The target was a TNT domain-containing protein from Bacillota, and the sequence used may represent a single domain of it. The binding site spanned several strands and neighbouring loops, and was addressed with a helical minibinder of 92 residues.

Target sequence: MKDVTSFLKENGINSQKDRRDIIEAFNPGAEVIELNKDVVVYIYYDGNSNPRGKWLTIELLKDPINQLALPPGNKPENIQQWIIPKGTKVLKGTVAPHWGKPGGAPQIFIPDPKILK

Starting binder sequence: SKEEEKKLEKELEDVIGKVIRNMRDGGDSAEVRKSIVELKEEADKKGIKYIRAYLKNLLNYFDSKQYDRLALLIDDLLKYKENFKKEEKANQ

This is the structural model for those sequences.
């Protein structure tokens, strides 16, 4: 927890509310890790979403609305593949329940989506 | 329906096989492309949105000749089939 808060502050997430929102998007046990290899990830998005974003999953999902606990009205009909480079520090865990949806999908948060390849 | 999803998933496997063989051996890329498009349109028509999304990505990488990304996507699509079975068991 303290390790996660420090990671977020160091990466420009200065609002306590924003940090709490990020942390609470994860089930207990989320951790900061440094990747020891390039990692293939996916972003689910619709026509109003930026396909280069901070919230990533390592899995292709049958039911992204429920597995990613997406807000009402979200239509994740598009997928973008990215690669997170080796050496990147990320927050990794699983999606917490939200919006009445169970979550549970693997989830990675990165502070700076410009590093995605 | 579940029955329609299972049929489309089997057809997706067939299309993936055609893509793999085309990437490895060459051949009529137009025929393989047609198979991708037809299945994508079938998935769209039947409202099976996750299969349509996967085929949209597959088609994009196939058309743009991004074969390294195509191979990565195919690998995850094959894992996706296994995850389907695990997710259905977890929801029971």
């Amino acid at each position: 927890m303290k390790d996660v808060t420090s990671f977020l502050k160091e990466n420009g997430i200065n609002s306590q509310k924003d940090r709490r929102d990020i942390i609470e998007a994860f089930n207990p046990g989320a951790e900061v890790i440094e990747l020891n290899k390039d990692v293939v990830v996916y972003i689910y998005y619709d026509g109003n979403s930026n396909p280069r974003g901070k919230w990533l999953t390592i899995e292709l999902l049958k039911d992204p609305i429920n597995q990613l606990a997406l807000p009402p009205g979200n239509k994740p009909e598009n997928i973008q593949q990215w690669i997170i480079p080796k050496g990147t520090k990320v927050l990794k865990g699983t999606v917490a329940p939200h919006w009445g949806k169970p979550g549970g999908a693997p989830q990675i948060f990165i502070p700076d989506p410009k590093i995605l390849k | 329906s579940k029955e329609e999803e299972k049929k489309l998933e089997k057809e997706l496997e067939d299309v993936i096989g055609k893509v793999i063989r085309n990437m490895r051996d060459g051949g009529d890329s137009a025929e393989v492309r047609k198979s991708i498009v037809e299945l994508k349109e079938e998935a769209d028509k039947k409202g099976i949105k996750y299969i349509r999304a996967y085929l949209k990505n597959l088609l994009n990488y196939f058309d743009s000749k991004q074969y390294d990304r195509l191979a990565l996507l195919i690998d995850d699509l094959l894992k996706y089939k296994e995850n389907f079975k695990k997710e259905e068991k977890a929801n029971q």

On the target, the strands contributed Val40, Tyr42, the stretch from Glu77 to Gln81, and Ile83. The loops contributed Ile58, Leu60, Leu61, Lys62 and Lys117. The starting binder covered this surface mainly with helices 3 and 4, while helix 1 approached target Lys62.

All structures, and all verdicts on whether binding rose, fell or held, came from computation rather than experiment. Each variant carried mutations in the binder and was compared with the reference, the most favorable design at that point.

## Variant 1: L73Y

L73Y was predicted to be beneficial and became the reference. In helix 4, Leu73 had rested against target Tyr42, whereas the tyrosine reached both Tyr42 and Leu60. Its larger ring probably covered more of this hydrophobic patch. Binder Tyr61 also gained a hydrogen bond to the backbone of target Gln81, while binder Asn57 lost its bond to the backbone of target Ile79.

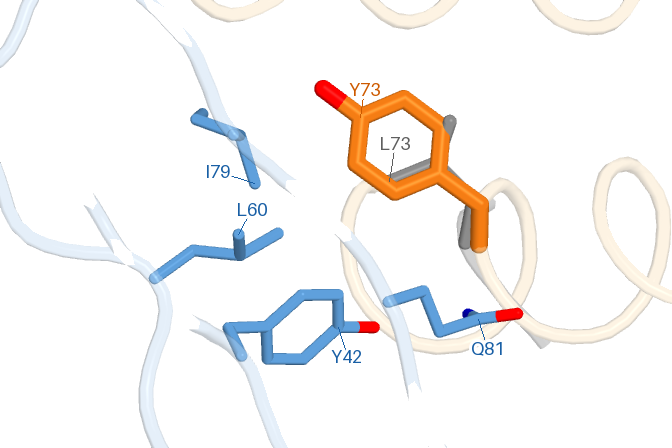
Close-up of L73Y with the old side chain in gray, the new one in orange, and target Tyr42, Leu60, Ile79 and Gln81 in blue. In every panel, a dashed line is a polar contact in that particular model; the text goes by what most predictions agree on, which may be fewer bonds.

## Variant 2: R69Q and Y80I

With R69Q and Y80I, both in helix 4, the design was less likely to bind, by the model, and the pair was dropped. Arg69 had been hydrogen-bonded to the backbone of target Gln81, a residue the shorter glutamine only grazed. Tyr80 had lain against target Lys62 and hydrogen-bonded to it, but isoleucine made no lasting contact. The salt bridge from binder Glu9 to that lysine also disappeared. Either mutation could have been responsible.

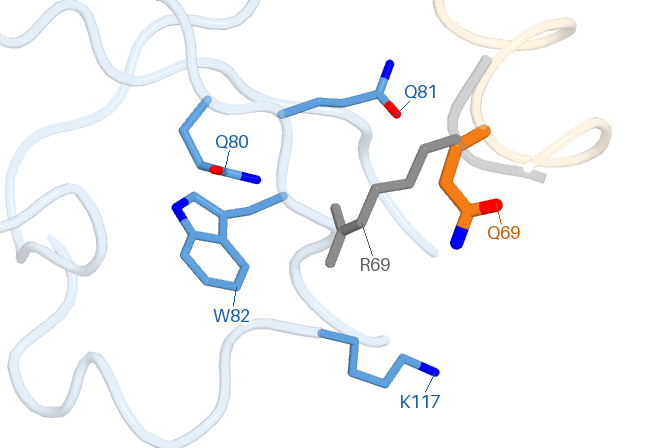
R69Q beside target Gln80, Gln81, Trp82 and Lys117.

## Variant 3: D75E

D75E was predicted to be strongly deleterious and was discarded. Asp75, in helix 4, had no persistent contact with the target, yet the model could not place the glutamate variant with confidence. The contacts did not explain so large a response to an extra methylene group.

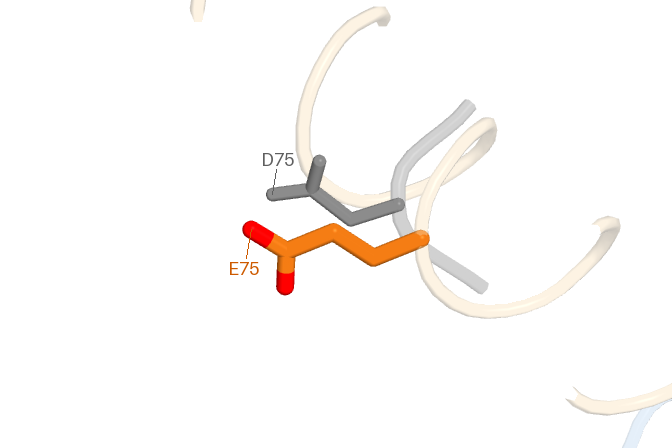
D75E, with no target residue near enough to be drawn.

## Variant 4: Y54I and D76N

The combination of Y54I and D76N was more likely to bind, by the model, and was adopted. In helix 3, Tyr54 had contacted target Leu60 and Ile79 and hydrogen-bonded to the Leu61 backbone; isoleucine merely brushed Ile79. In helix 4, Asn76 preserved the aspartate's packing and hydrogen bond with target Tyr42.

Around target Gln81, binder Tyr61 and Arg69 lost their bonds to its backbone, while the backbones of binder Arg69 and Tyr73 formed new bonds to this residue and Tyr73 settled against it. Removing a charge beside a hydrophobic patch may have helped, as may shedding a bulky ring, but the effects were not separated.

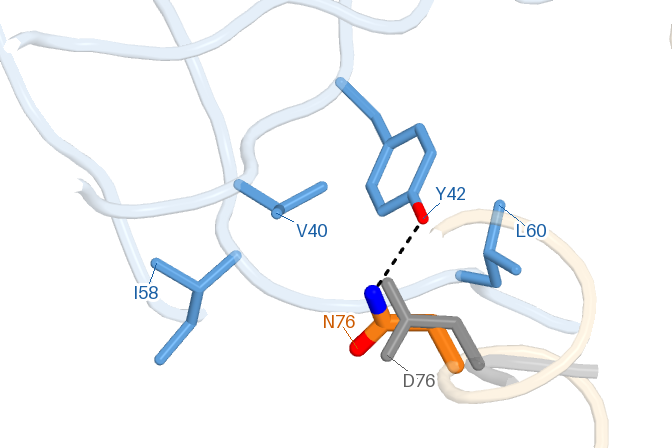
D76N among target Val40, Tyr42, Ile58 and Leu60.

## Variant 5: N57F and L77I

N57F together with L77I was predicted to be beneficial, giving a new reference. Asn57 in helix 3 had touched only target Ile79, whereas phenylalanine lay along Ile79, Gln80 and Gln81. Ile77 in helix 4 met target Leu60, as leucine had. Binder Tyr61 gained a hydrogen bond to target Gln81, and binder Arg69 replaced Leu72 against target Ile83. Broader coverage of the strand was a plausible contribution, although neither mutation was tested alone.

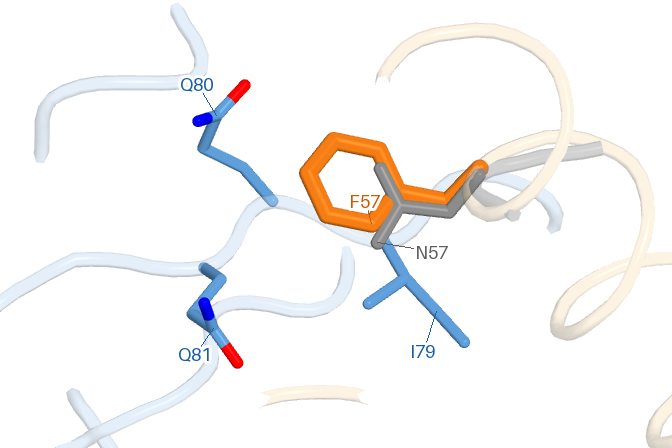
N57F next to target Ile79, Gln80 and Gln81.

## Variant 6: L72R and F84V

The variant bearing L72R and F84V was much less likely to bind, by the model, and was set aside. No reliable complex emerged. In the reference, these helix 4 positions supplied nonpolar contacts, Leu72 with target Val40 and Phe84 with target Lys62. Arginine would bring a charge to the valine, and Val84 might be too short to reach the lysine; either could account for the result.

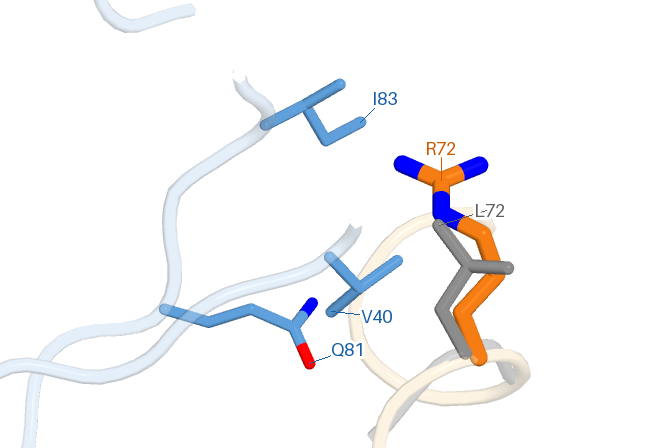
L72R laid onto the earlier design's pose, near target Val40, Gln81 and Ile83.

## Variant 7: L72V and I77L

For L72V with I77L, the prediction was strongly deleterious, and the reference stood. The binding mode became uncertain. Leu72 had contacted target Val40, and Ile77 target Leu60. Because leucine at position 77 had been accommodated in earlier designs, suspicion fell on the shorter Val72, though this pair did not establish the cause.

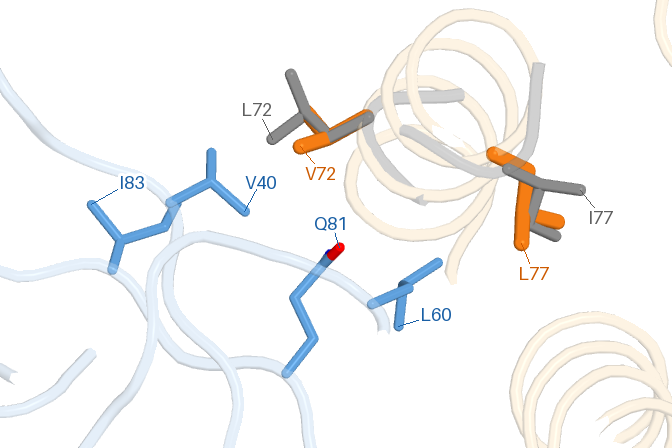
L72V and I77L on the earlier design's pose, with target Val40, Leu60, Gln81 and Ile83.

## Variant 8: L72F and Y80W

L72F and Y80W together made binding far less likely, by the model, and were not retained. The binder had no well-defined position on the target. Both mutations enlarged interface residues: Leu72, which met target Val40, and Tyr80, which lay across target Leu60, Leu61 and Lys62. Crowding at either site was a possible explanation.

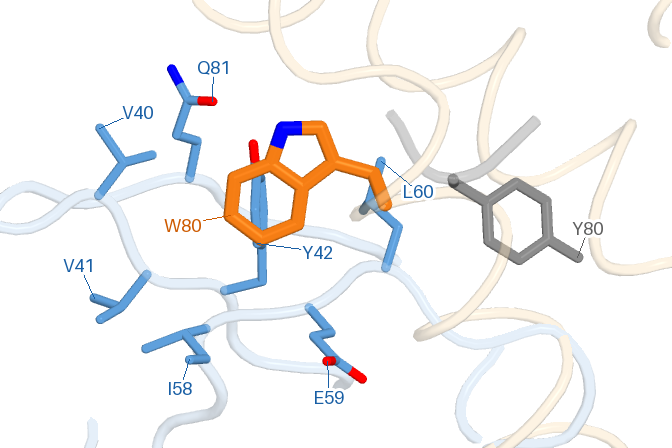
Y80W superposed on the earlier design's pose, near target Tyr42, Ile58, Glu59 and Leu60.

## Variant 9: Y50S

Y50S was predicted to be highly deleterious and was rejected. Tyr50 in helix 3 had leaned against target Lys62, and with serine the complex could not be modelled confidently. An aromatic ring can shelter the long aliphatic part of a lysine, which serine was probably too small to do.

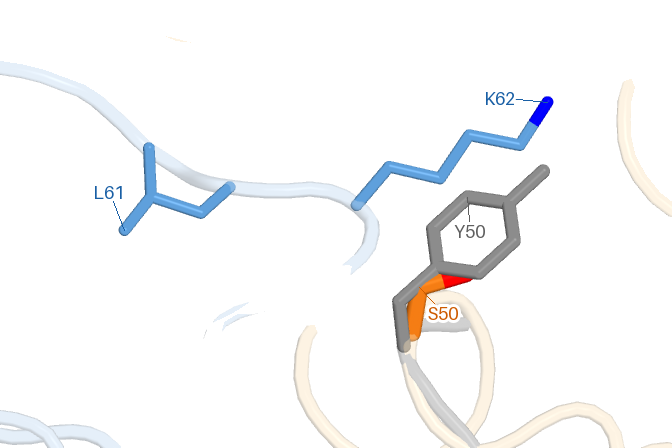
Y50S on the earlier design's pose, beside target Leu61 and Lys62.

## Variant 10: E5K

The charge reversal E5K left the design much less likely to bind, by the model, and was not kept. Glu5 in helix 1 had formed a salt bridge with target Lys62, and the variant yielded no dependable binding mode. Replacing that attraction with repulsion between lysines was the likely reason.

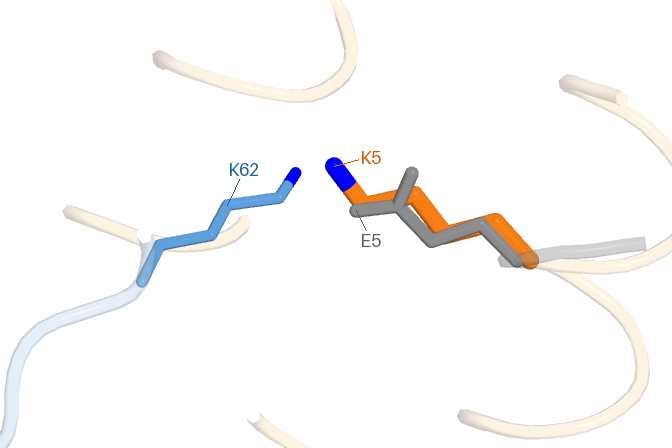
E5K laid onto the earlier design's pose, with target Lys62.

## Variant 11: Y80L

Y80L was predicted to be beneficial and was carried forward. Whereas Tyr80 had spread over target Leu60, Leu61 and Lys62, leucine touched only Leu60. Binder Glu9 regained a salt bridge with target Lys62, and binder Asn76 came against target Leu60. The leucine probably preserved a useful hydrophobic contact while letting neighbouring residues adjust.

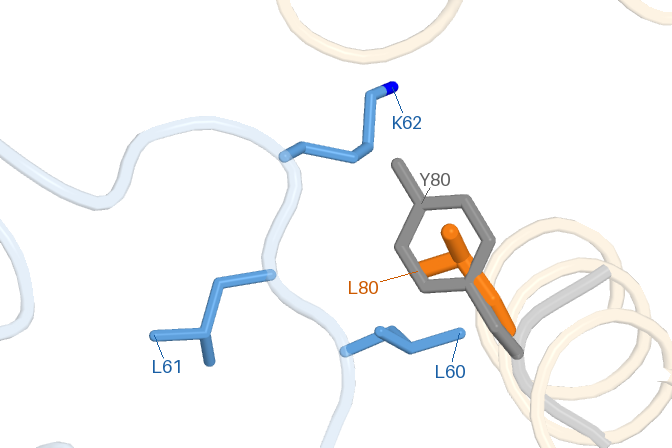
Y80L facing target Leu60, Leu61 and Lys62.

## Variant 12: Y50R and F57R

A pair of arginines, Y50R and F57R, was predicted to be severely deleterious and was discarded. The model found no convincing arrangement of the complex. Helix 3 lost the Tyr50 ring beside target Lys62 and the Phe57 ring over target Ile79, Gln80 and Gln81. A positive charge near Lys62 would fit the earlier response to E5K, but neither arginine was examined alone.

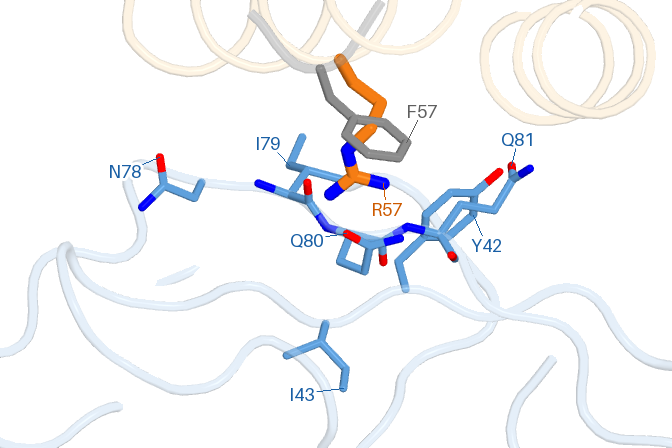
F57R on the earlier design's pose, near target Asn78, Ile79, Gln80 and Gln81.

## Variant 13: L80F

L80F was predicted to be neutral, so leucine stayed. Phenylalanine extended the contact from target Leu60 to Leu61 and Lys62, while binder Asn76 lost touch with Leu60. These changes may have offset each other. Since phenylalanine matched leucine, the earlier gain over tyrosine was unlikely to reflect size alone, and loss of the hydroxyl may have mattered.

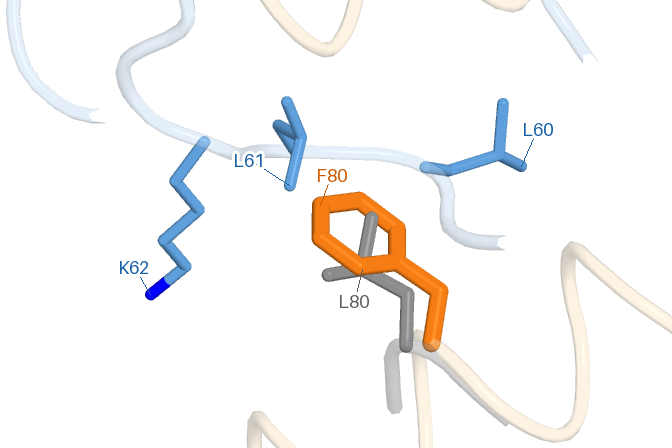
L80F alongside target Leu60, Leu61 and Lys62.

## Variant 14: K81I

With K81I the design became more likely to bind, by the model, and it replaced the reference. Neither lysine nor isoleucine at this helix 4 position made sustained contact with the target. However, binder Glu87 acquired a salt bridge with target Lys62. The benefit was presumably indirect, perhaps through altered helix packing or the removal of a positive charge.

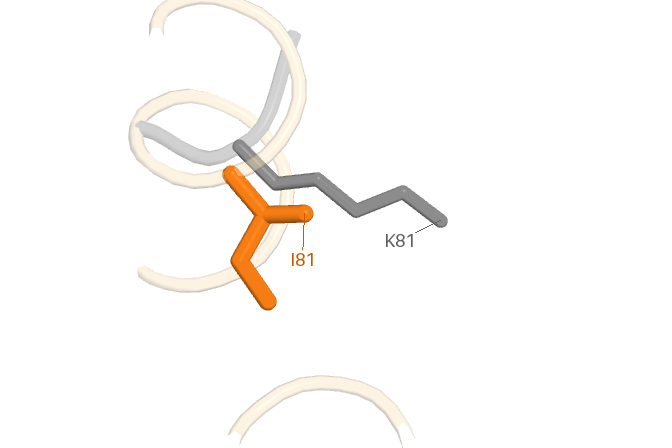
K81I, with no target residue close enough to be shown.

## Variant 15: D44E and D75E

D44E combined with D75E was neutral in the prediction and was not adopted. Neither position, in helices 2 and 4 respectively, engaged the target before or after mutation. D75E alone had been strongly deleterious by the model in variant 3, so that result appeared specific to the earlier design or its modelling.

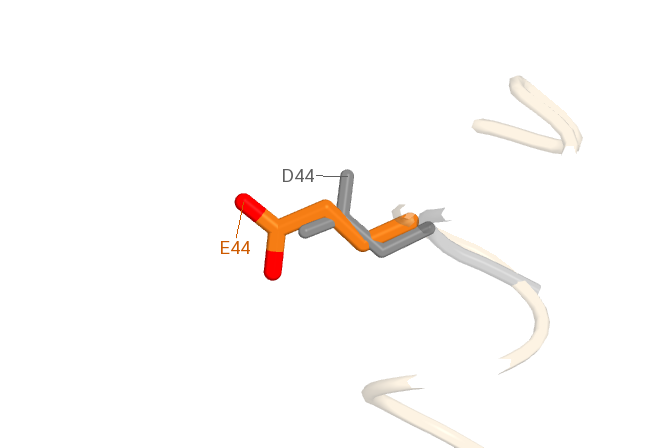
D44E, with no target residue within drawing range.

## Variant 16: E38D

E38D left the modelled likelihood of binding about the same, and the reference was unchanged. The mutation shortened an acidic side chain in helix 2 that had no regular contact with the target in either form.

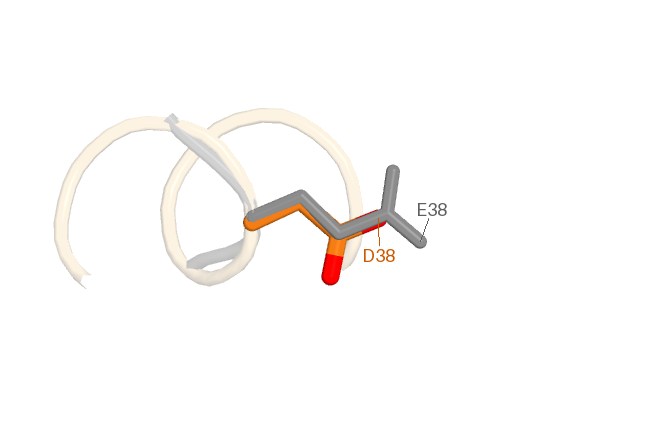
E38D, with no target residue near enough to appear.

## Variant 17: F57K

F57K was predicted to be neutral, and phenylalanine was retained. Lysine exchanged the ring's packing along target Ile79, Gln80 and Gln81 for a hydrogen bond to Gln80, and binder Leu72 regained contact with target Ile83. This partly polar strand apparently accepted either kind of interaction. The tolerance of a positive charge here also pointed toward Y50R as the larger problem in variant 12.

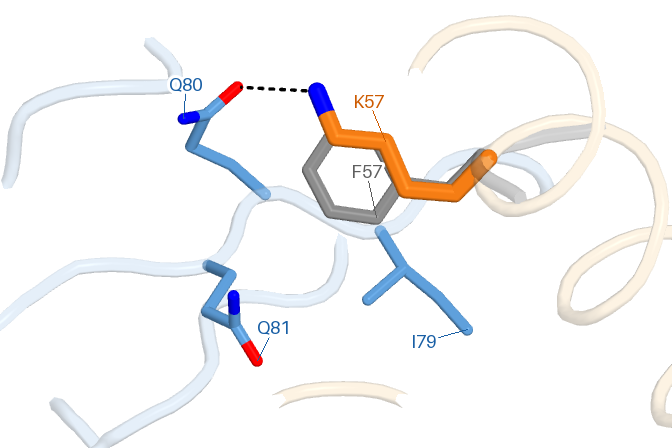
F57K beside target Ile79, Gln80 and Gln81.

## Variant 18: Y73W

Y73W was far less likely to bind, by the model, and was rejected. Tyr73 had fitted against target Tyr42 and Leu60 while its backbone hydrogen-bonded to target Gln81. With tryptophan, the placement of the binder became unreliable. Tyrosine had improved on leucine, but the wider indole probably exceeded the available space.

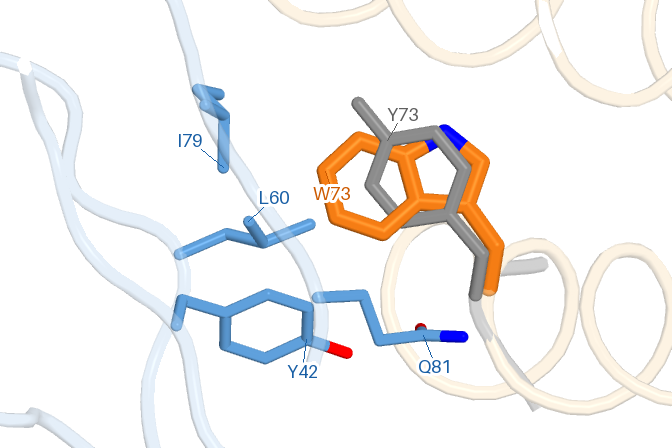
Y73W laid onto the earlier design's pose, among target Tyr42, Leu60, Ile79 and Gln81.

## Variant 19: K7E and D44E

The predicted effect of K7E with D44E was neutral, and neither was kept. These positions in helices 1 and 2 remained clear of the interface. Even the charge reversal at position 7 was tolerated, suggesting that the location of a charge mattered more than the binder's net charge.

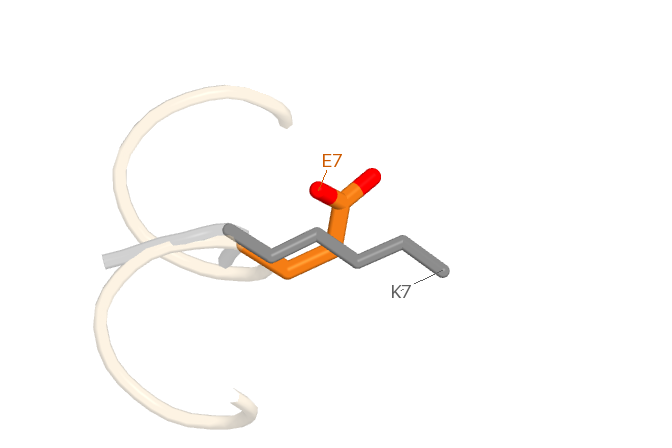
K7E, with no target residue close enough to be drawn.

## Final design and interface preferences

The best design was variant 14, which carried Y54I, N57F, L73Y, D76N, L77I, Y80L and K81I. It was far more likely to bind than the starting design, by the model, and its interface was predicted with confidence.

Final binder sequence: SKEEEKKLEKELEDVIGKVIRNMRDGGDSAEVRKSIVELKEEADKKGIKYIRAILKFLLNYFDSKQYDRLALYIDNILKLIENFKKEEKANQ

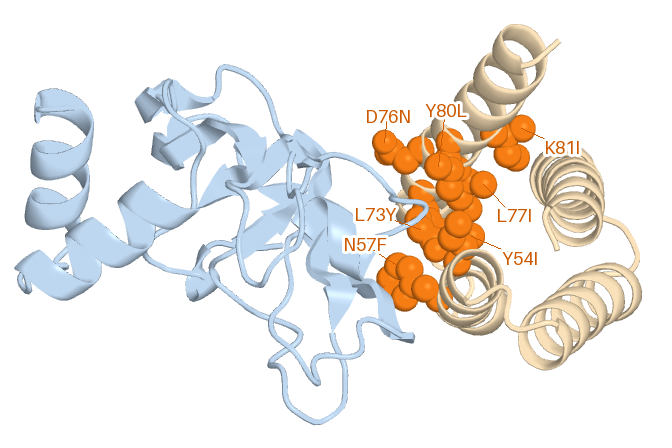
The whole final complex, with the target in pale blue, the binder in pale orange, and side chains that differ from the start as orange spheres.

The predictions favored a closely fitted, uncharged surface on helix 4 over target Val40, Tyr42 and Leu60. On the binder, this comprised Leu72, Tyr73, a hydrogen-bonding Asn76, an aliphatic residue at position 77, and leucine or phenylalanine at position 80. Around target Lys62, they favored acidic partners (binder Glu5, Glu9 and Glu87) and aromatic cover (binder Tyr50 and Phe84), with direct support strongest for Glu5 and Tyr50. Nearby, binder position 81 did better as isoleucine than as lysine despite lying outside the interface.

The target strand from Asn78 to Gln81 accepted mixed chemistry: packing from binder Ala53, hydrogen bonds from binder Lys56, Tyr61 and the backbones of Arg69 and Tyr73, and either phenylalanine or lysine at position 57. Binder Arg69 also reached target Ile83 and Lys117.

The predictions argued against new positive charge facing target Lys62, a small residue at binder position 50, and tryptophan at position 73. Replacing binder Leu72 also appeared risky, although every such mutation was tested alongside another.